# Mutating a nanobody against a bacterial pyrimidine/purine nucleoside phosphorylase

The target was a bacterial pyrimidine/purine nucleoside phosphorylase, or possibly one domain of it.

Target sequence: MAERIQGVDVAMLGNIYLDGKVQSRSVFFADGSRKTLGVMLPGEYFFDVGDREVMEITAGAFEVQLPGETAWKPFPAGTSFELPPNTKYGIRCAEISQYLCSYYK

Starting nanobody (VHH): DVQLVESGGGLVQPGGSLRLSCAASGRTSRIYAMGWFRQAPGKEREFVVAINRDGNTKDAVSLEGRFTISRDNAKNTVYLQINSLRPEDTAVYYCASTRNVDEGGYFSRQLYDYWGQGTLVTVSS

Predicted starting complex, target first:
């Protein structure tokens, strides 16, 4: 995994979810696409999905309850998963963990 | 910190219109955007529409433009105009506010810091 993303616009203000327990930073590519670099504090969270997402785990580890499923699956750093549009999912971590989220219309 | 009070709910006929209000008070400097969600019986709370300080709006595509948000900055109040009401629009309508600027996330309940108590809209069948 590259240590840096090159040639992007970075939003000056972060995205603050759940009173700061989940935070992300939007970056915008020349083609108009958007990704977010996120950090989650230890905890269990449930999120809505708008556009289709691909989540790449960059540090730590998560367990994920994928849309429509009841089981929690492990996703350590270096793994990824996809979230269909207009769904809901659960995500949790026992240690501070990080991700890169890509959004597709 | 921030209090949100909805008003304007009630019983309406199919095809009718209704206007909801949401007044914000308290630490309103923490409000960058305000939005409306709704919750029908037995369903999860769903996004309807939001508007930020700049007047930019985001609406749920599935609602076909029947829901229009507007803002009175001087009164810290947003309004939801609901047109061509259908029985499926029966729900409790909630106002919510967020400090977050990136409108890409306004559809997400998890982005919102404060919530009102809701106002019931019933569309007779």
């Amino acid at each position: 995994m590259a240590e840096r993303i090159q040639g992007v616009d970075v939003a000056m203000l972060g995205n603050i979810y759940l009173d700061g327990k989940v935070q992300s930073r939007s970056v915008f590519f020349a083609d108009g696409s958007r990704k977010t670099l996120g950090v989650m504090l230890p905890g269990e969270y449930f999120f809505d999905v708008g556009d289709r997402e691909v989540m790449e785990i960059t540090a730590g580890a998560f367990e994920v309850q994928l849309p429509g499923e009841t089981a929690w699956k492990p996703f350590p750093a270096g793994t990824s998963f996809e979230l269909p549009p207009n769904t809901k999912y659960g995500i949790r971590c026992a240690e501070i963990s990080q991700y890169l989220c890509s959004y597709y219309k | 910190d921030v209090q949100l009070v909805e008003s304007g709910g009630g019983l309406v006929q199919p095809g009718g219109s209704l206007r909801l209000s949401c007044a914000a008070s308290g630490r309103t400097s923490r409000i960058y955007a305000m939005g409306w969600f709704r919750q029908a019986p037995g369903k999860e709370r769903e996004f309807v529409v939001a508007i930020n300080r700049d007047g930019n709006t985001k609406d749920a595509v599935s609602l076909e433009g029947r829901f229009t948000i507007s803002r009175d900055n001087a009164k810290n109040t947003v309004y939801l105009q609901i047109n061509s009401l259908r029985p499926e629009d029966t729900a409790v309508y909630y106002c919510a506010s967020t400090r977050n600027v990136d409108e890409g996330g306004y559809f997400s309940r998890q982005l919102y810091d404060y919530w009102g108590q809701g106002t019931l809209v019933t569309v007779s069948s």

The site lay across several strands and their adjoining loops. It combined hydrophobic side chains (target L13, Y17, L18, F47), charges (R34, D48, K88) and accessible backbone. The nanobody engaged it mainly through CDR3. Residues were numbered sequentially along each chain, without an antibody numbering scheme.

Binding was never measured, and all structures and effects described here were computed predictions. Each trial applied one mutation to the template, meaning the best design up to that point.

## 1. R109->S

R109->S, in the binder's CDR3, was predicted to weaken binding. The arginine had formed a salt bridge and a backbone hydrogen bond with target D48, while lying near the like charge of target K88. Serine is short and neutral, but the variant had no reliable pose, so the cause of the loss remained open.

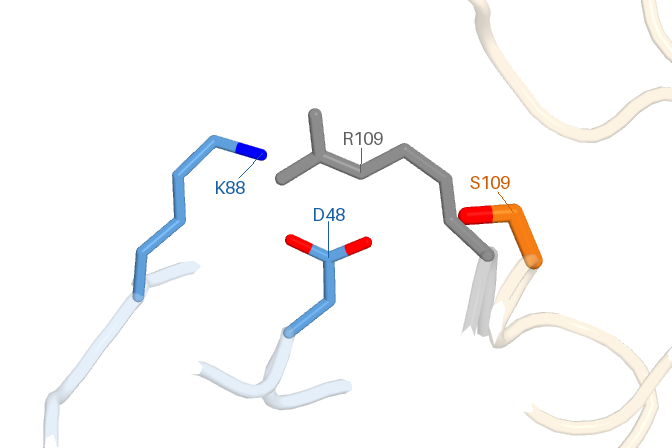
Binder R109->S beside target D48 and K88, with the old side chain in gray, the new one in orange and target residues in blue. Throughout, dashed lines are the polar contacts of just the one model drawn; the text goes by what most predictions agree on, which may be fewer bonds.

## 2. Q110->D

Predicted affinity fell with Q110->D in CDR3. The glutamine had packed against target L18, F46 and F47, hydrogen-bonded to the backbone of F46 and D48, and paired its own backbone with that of L18. The variant could not be placed with confidence. Aspartate is shorter and has no side-chain hydrogen-bond donor, so it probably could not serve the same backbone groups.

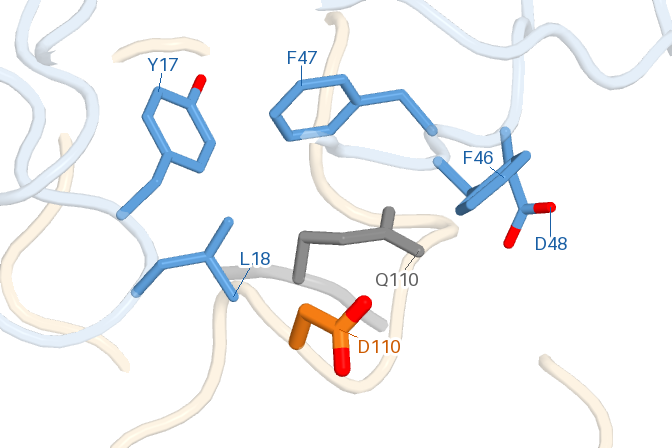
Binder Q110->D with target Y17, L18, F46, F47 and D48.

## 3. N100->Y

The CDR3 mutation N100->Y was expected to reduce affinity. Asparagine had rested against target I16 and hydrogen-bonded to its backbone. No dependable pose emerged with tyrosine, whose ring may have been too bulky for a spot where a small amide approached the main chain.

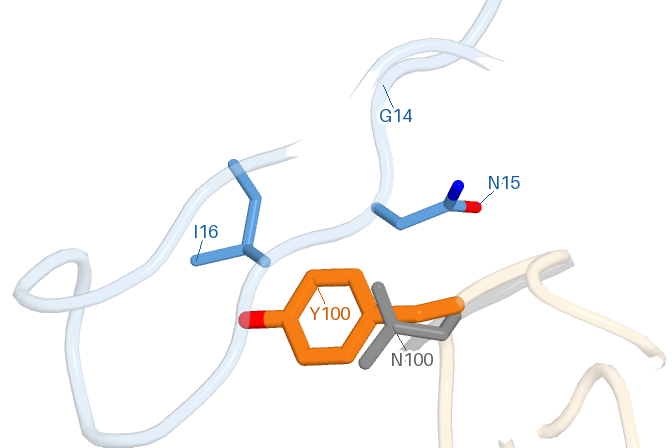
Binder N100->Y near target G14, N15 and I16.

## 4. Y112->W

With Y112->W, predicted binding was improved. Neither aromatic side chain at this CDR3 position touched the target consistently, so contacts did not explain the gain. The larger ring may have supported the loop's conformation. W112 entered the template.

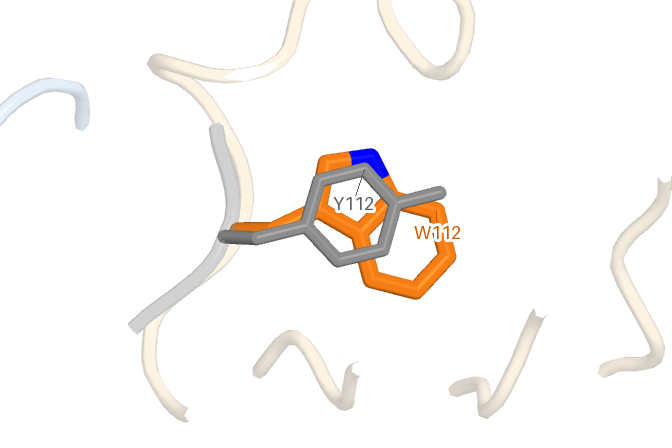
Binder Y112->W, with no target residue near enough to draw.

## 5. F107->L

Predicted affinity fell sharply with F107->L. This CDR3 phenylalanine had lain against target D48, V49 and G50, and the leucine variant lacked a trustworthy pose. Glycine leaves its backbone exposed, and a flat ring probably covered that surface better than a branched aliphatic group could.

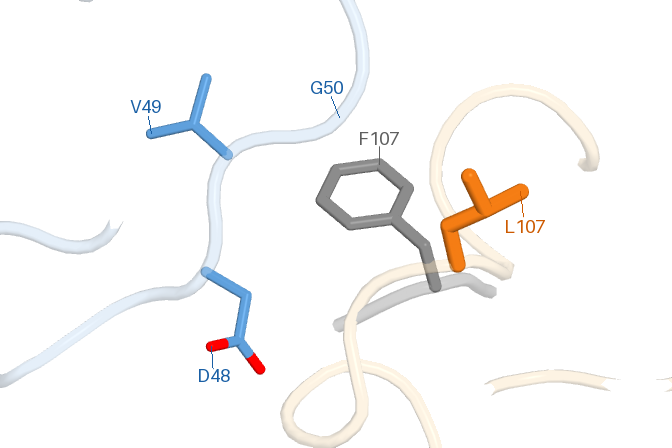
Binder F107->L against target D48, V49 and G50.

## 6. L111->P

L111->P, also in CDR3, was predicted to weaken binding greatly. Leucine had packed against target N15 and Y17, whereas the proline variant gave no convincing complex. Proline has less reach and restricts the backbone, so it may have both lost that packing and disturbed the neighboring binder Q110.

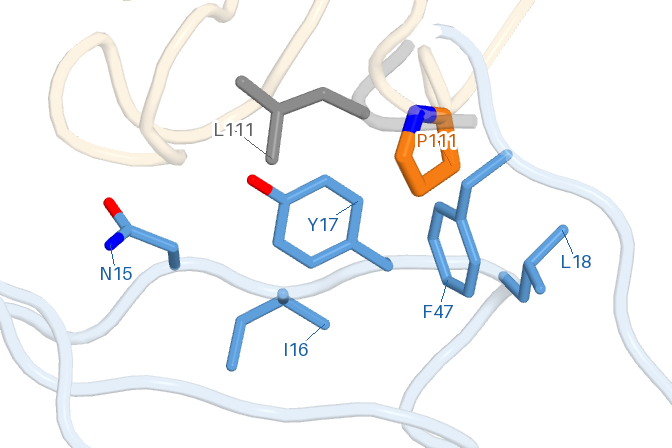
Binder L111->P, with the variant laid onto the earlier design's pose, near target N15, I16, Y17, L18 and F47.

## 7. Q110->M

Q110->M strongly reduced predicted binding. In the template, glutamine packed on target L18 and F47 and retained its hydrogen bonds to the backbone of L18, F46 and D48. The variant's placement was uncertain. Methionine is similar in length but lacks the amide, which suggested that hydrophobic packing alone was insufficient here.

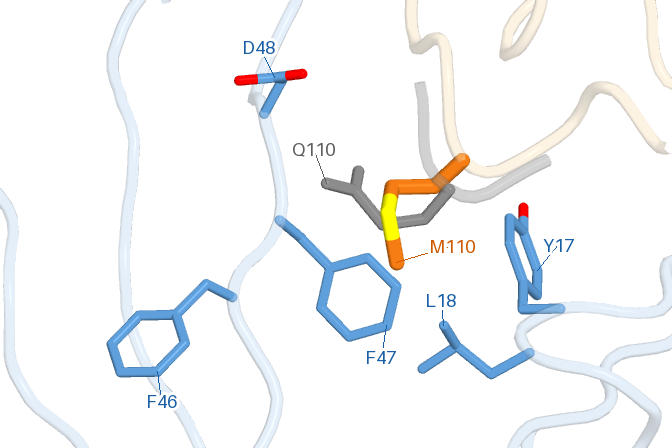
Binder Q110->M among target Y17, L18, F46, F47 and D48.

## 8. Q110->N

Q110->N was expected to reduce affinity. Asparagine preserved the backbone pairing with target L18, the packing on L18 and F47, and the hydrogen bond to the F46 backbone. The bond to the D48 backbone disappeared, as did binder R109's backbone hydrogen bond to D48. An amide one carbon shorter apparently could not reach both F46 and D48.

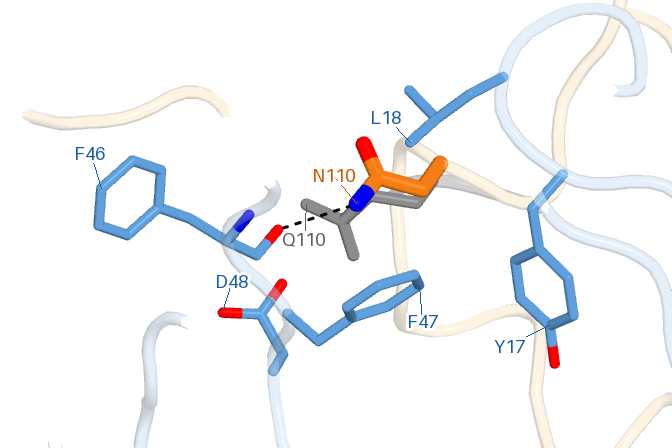
Binder Q110->N alongside target Y17, L18, F46, F47 and D48.

## 9. G104->D

Predicted affinity fell when G104->D was introduced into CDR3. Glycine had only grazed target R34. Aspartate formed a salt bridge with it and packed on target Y103, but also approached the negative charge of target D51.

Elsewhere, binder D102 gained packing on target N15, while binder E44 lost its packing on K88 and binder R109 its backbone bond to D48. Repulsion and these losses may have outweighed the new salt bridge.

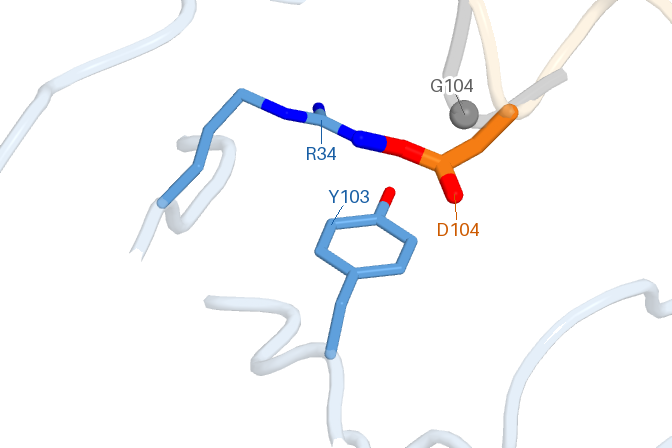
Binder G104->D near target R34 and Y103, with the old binder laid onto the new pose.

## 10. F107->W

F107->W was predicted to weaken binding. Tryptophan covered target D48, V49 and G50 as phenylalanine had, but binder R109 lost its backbone hydrogen bond to D48. The larger ring found no new partner and may have nudged the loop out of position.

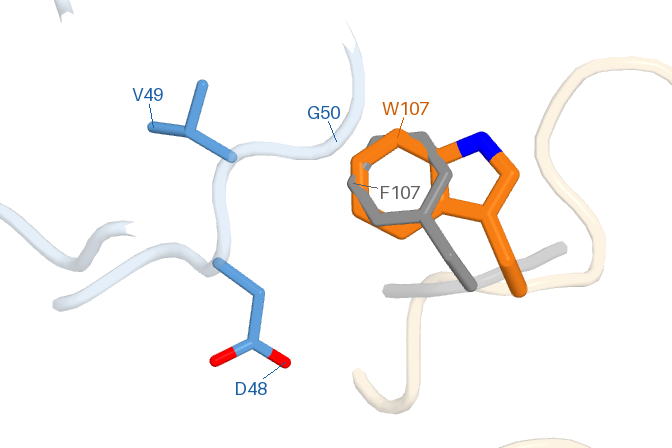
Binder F107->W over target D48, V49 and G50.

## 11. Q110->R

A large drop in predicted affinity followed Q110->R. Glutamine had fitted against target L18 and F47 while bonding to the backbone of F46 and D48, and no credible pose was found with arginine. Although arginine donates hydrogen bonds, it was probably too long and too highly charged for this partly hydrophobic spot.

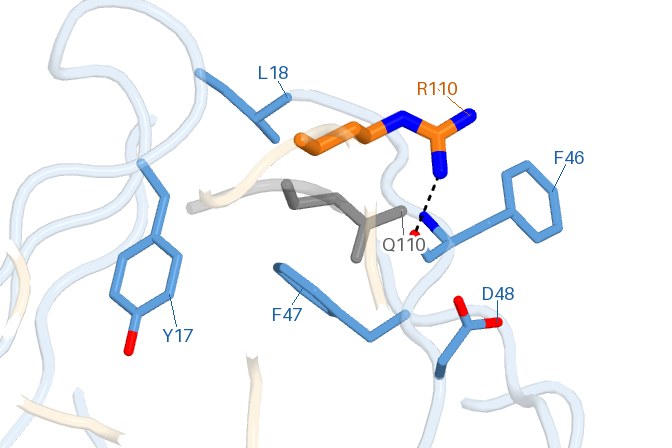
Binder Q110->R with target Y17, L18, F46, F47 and D48.

## 12. S108->I

S108->I left predicted binding essentially unchanged. This CDR3 serine had made only glancing contact with target Y17, F47 and D48. Isoleucine packed on Y17, but binder N100 lost its packing on target N15 and binder D102 its hydrogen bond to target S26. Gains and losses seemed to cancel, and the template kept serine.

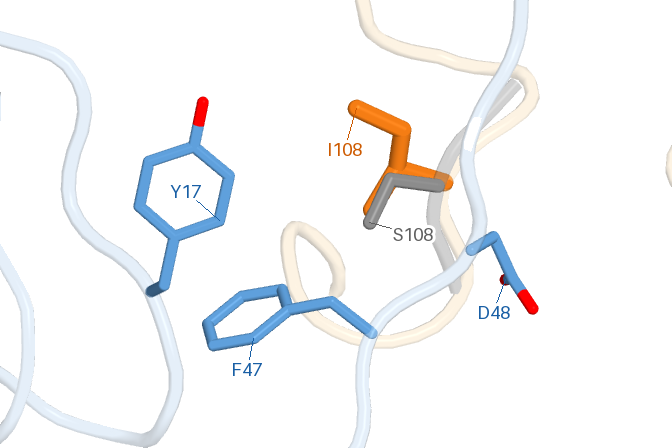
Binder S108->I beside target Y17, F47 and D48.

## 13. F107->Y

Predicted affinity rose with F107->Y. Tyrosine maintained the packing on target D48, V49 and G50 and added a hydrogen bond to target E53, while binder R109 gained packing on D48. Unlike leucine or tryptophan, it preserved the six-membered ring's shape, and its hydroxyl plausibly supplied the benefit. Y107 joined W112 in the template.

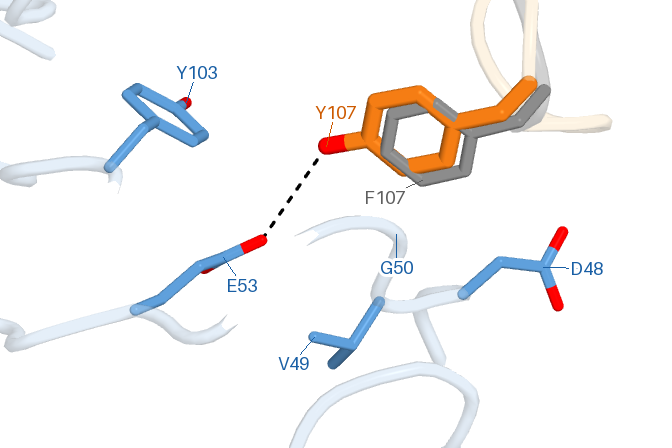
Binder F107->Y with target D48, V49, G50, E53 and Y103.

## 14. D54->E

Predicted binding was about the same after D54->E in CDR2. Neither acid made lasting contact with the target, consistent with a conservative change outside the interface. Binder R109 lost its packing on target D48 at no evident cost. The mutation was not carried forward.

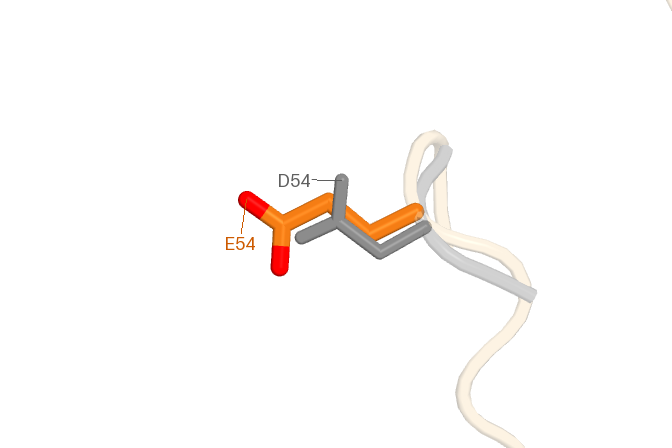
Binder D54->E, with no target residue close enough to be shown.

## 15. R109->E

The charge reversal R109->E was expected to enhance affinity. Arginine had engaged target D48 through packing, a salt bridge and a backbone hydrogen bond, but sat near the positive target K88. Glutamate made no persistent target contact, and the pose shifted.

Binder E44, in the framework, exchanged its packing on K88 for a salt bridge. Binder K58, in CDR2, formed another with target D51, and binder N100 packed on target Y17. Binder R99 lost its packing on target I16 and its salt bridge with D19.

The gain probably came from this rearrangement. Since serine had also removed the positive charge and lowered predicted affinity, relief of repulsion from K88 was not a sufficient explanation. E109 was added to the template.

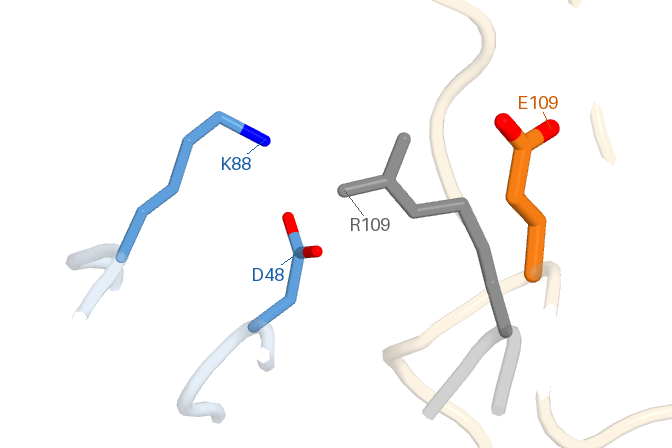
Binder R109->E near target D48 and K88.

## 16. L111->M

L111->M was predicted to weaken binding severely. In the current template, leucine nestled against target Y17, L18 and F47. The methionine variant did not settle into a confident pose. Given the proline result as well, this patch appeared to need leucine's branched shape in addition to hydrophobicity.

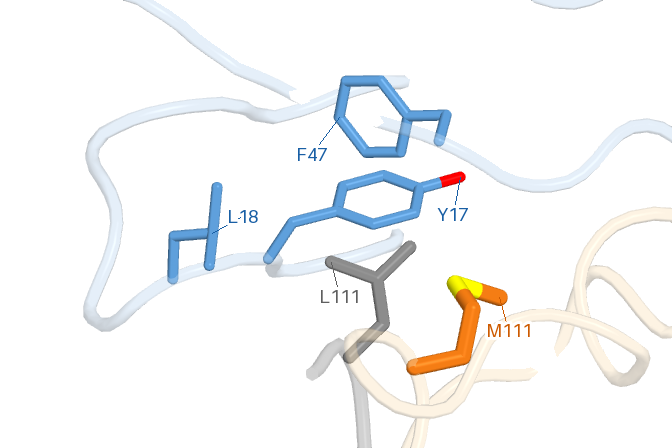
Binder L111->M against target Y17, L18 and F47.

## Best design

The best design came from trial 15 and carried F107->Y, R109->E and Y112->W. Its modelled interface was confident, and its predicted binding was greatly improved over the starting nanobody.

Final sequence: DVQLVESGGGLVQPGGSLRLSCAASGRTSRIYAMGWFRQAPGKEREFVVAINRDGNTKDAVSLEGRFTISRDNAKNTVYLQINSLRPEDTAVYYCASTRNVDEGGYYSEQLWDYWGQGTLVTVSS

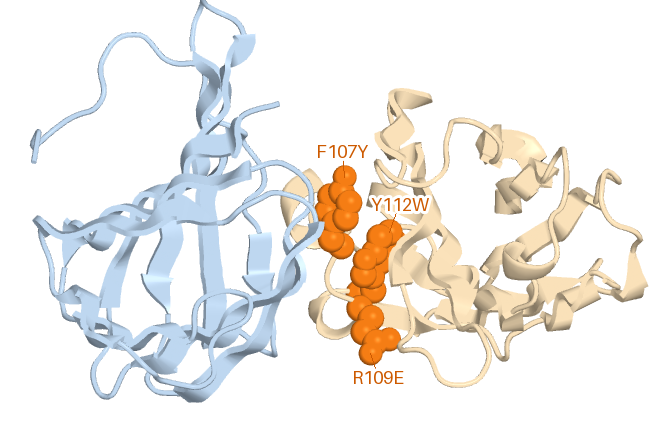
The whole final complex, with the target in pale blue, the binder in pale orange and side chains that differ from the start as orange spheres.

## What the predictions favored

CDR3 carried most of the interface. The predictions favored glutamine at binder 110, packing on target L18 and bonding to the F46 backbone, and leucine at 111, against target Y17, L18 and F47. Position 107 suited a six-membered aromatic ring over target D48 and G50. Tyrosine did best, although its bond to E53 was not among the final contacts. At 100, asparagine bonding to the target I16 backbone was preferred to tyrosine.

Complementary charges surrounded this core in the final model: binder D102 and E103 paired with target R34, E44 with K88, and K58 with D51. None of these binder residues was mutated, so their individual contributions were untested. E109 and W112 were favored without steady target contacts, presumably through effects on pose or loop shape.

The predictions argued against changing the length or chemistry of Q110, proline or methionine at 111, leucine or tryptophan at 107, and serine at 109. They also disfavored aspartate at 104, where a salt bridge to target R34 came with a like charge near D51.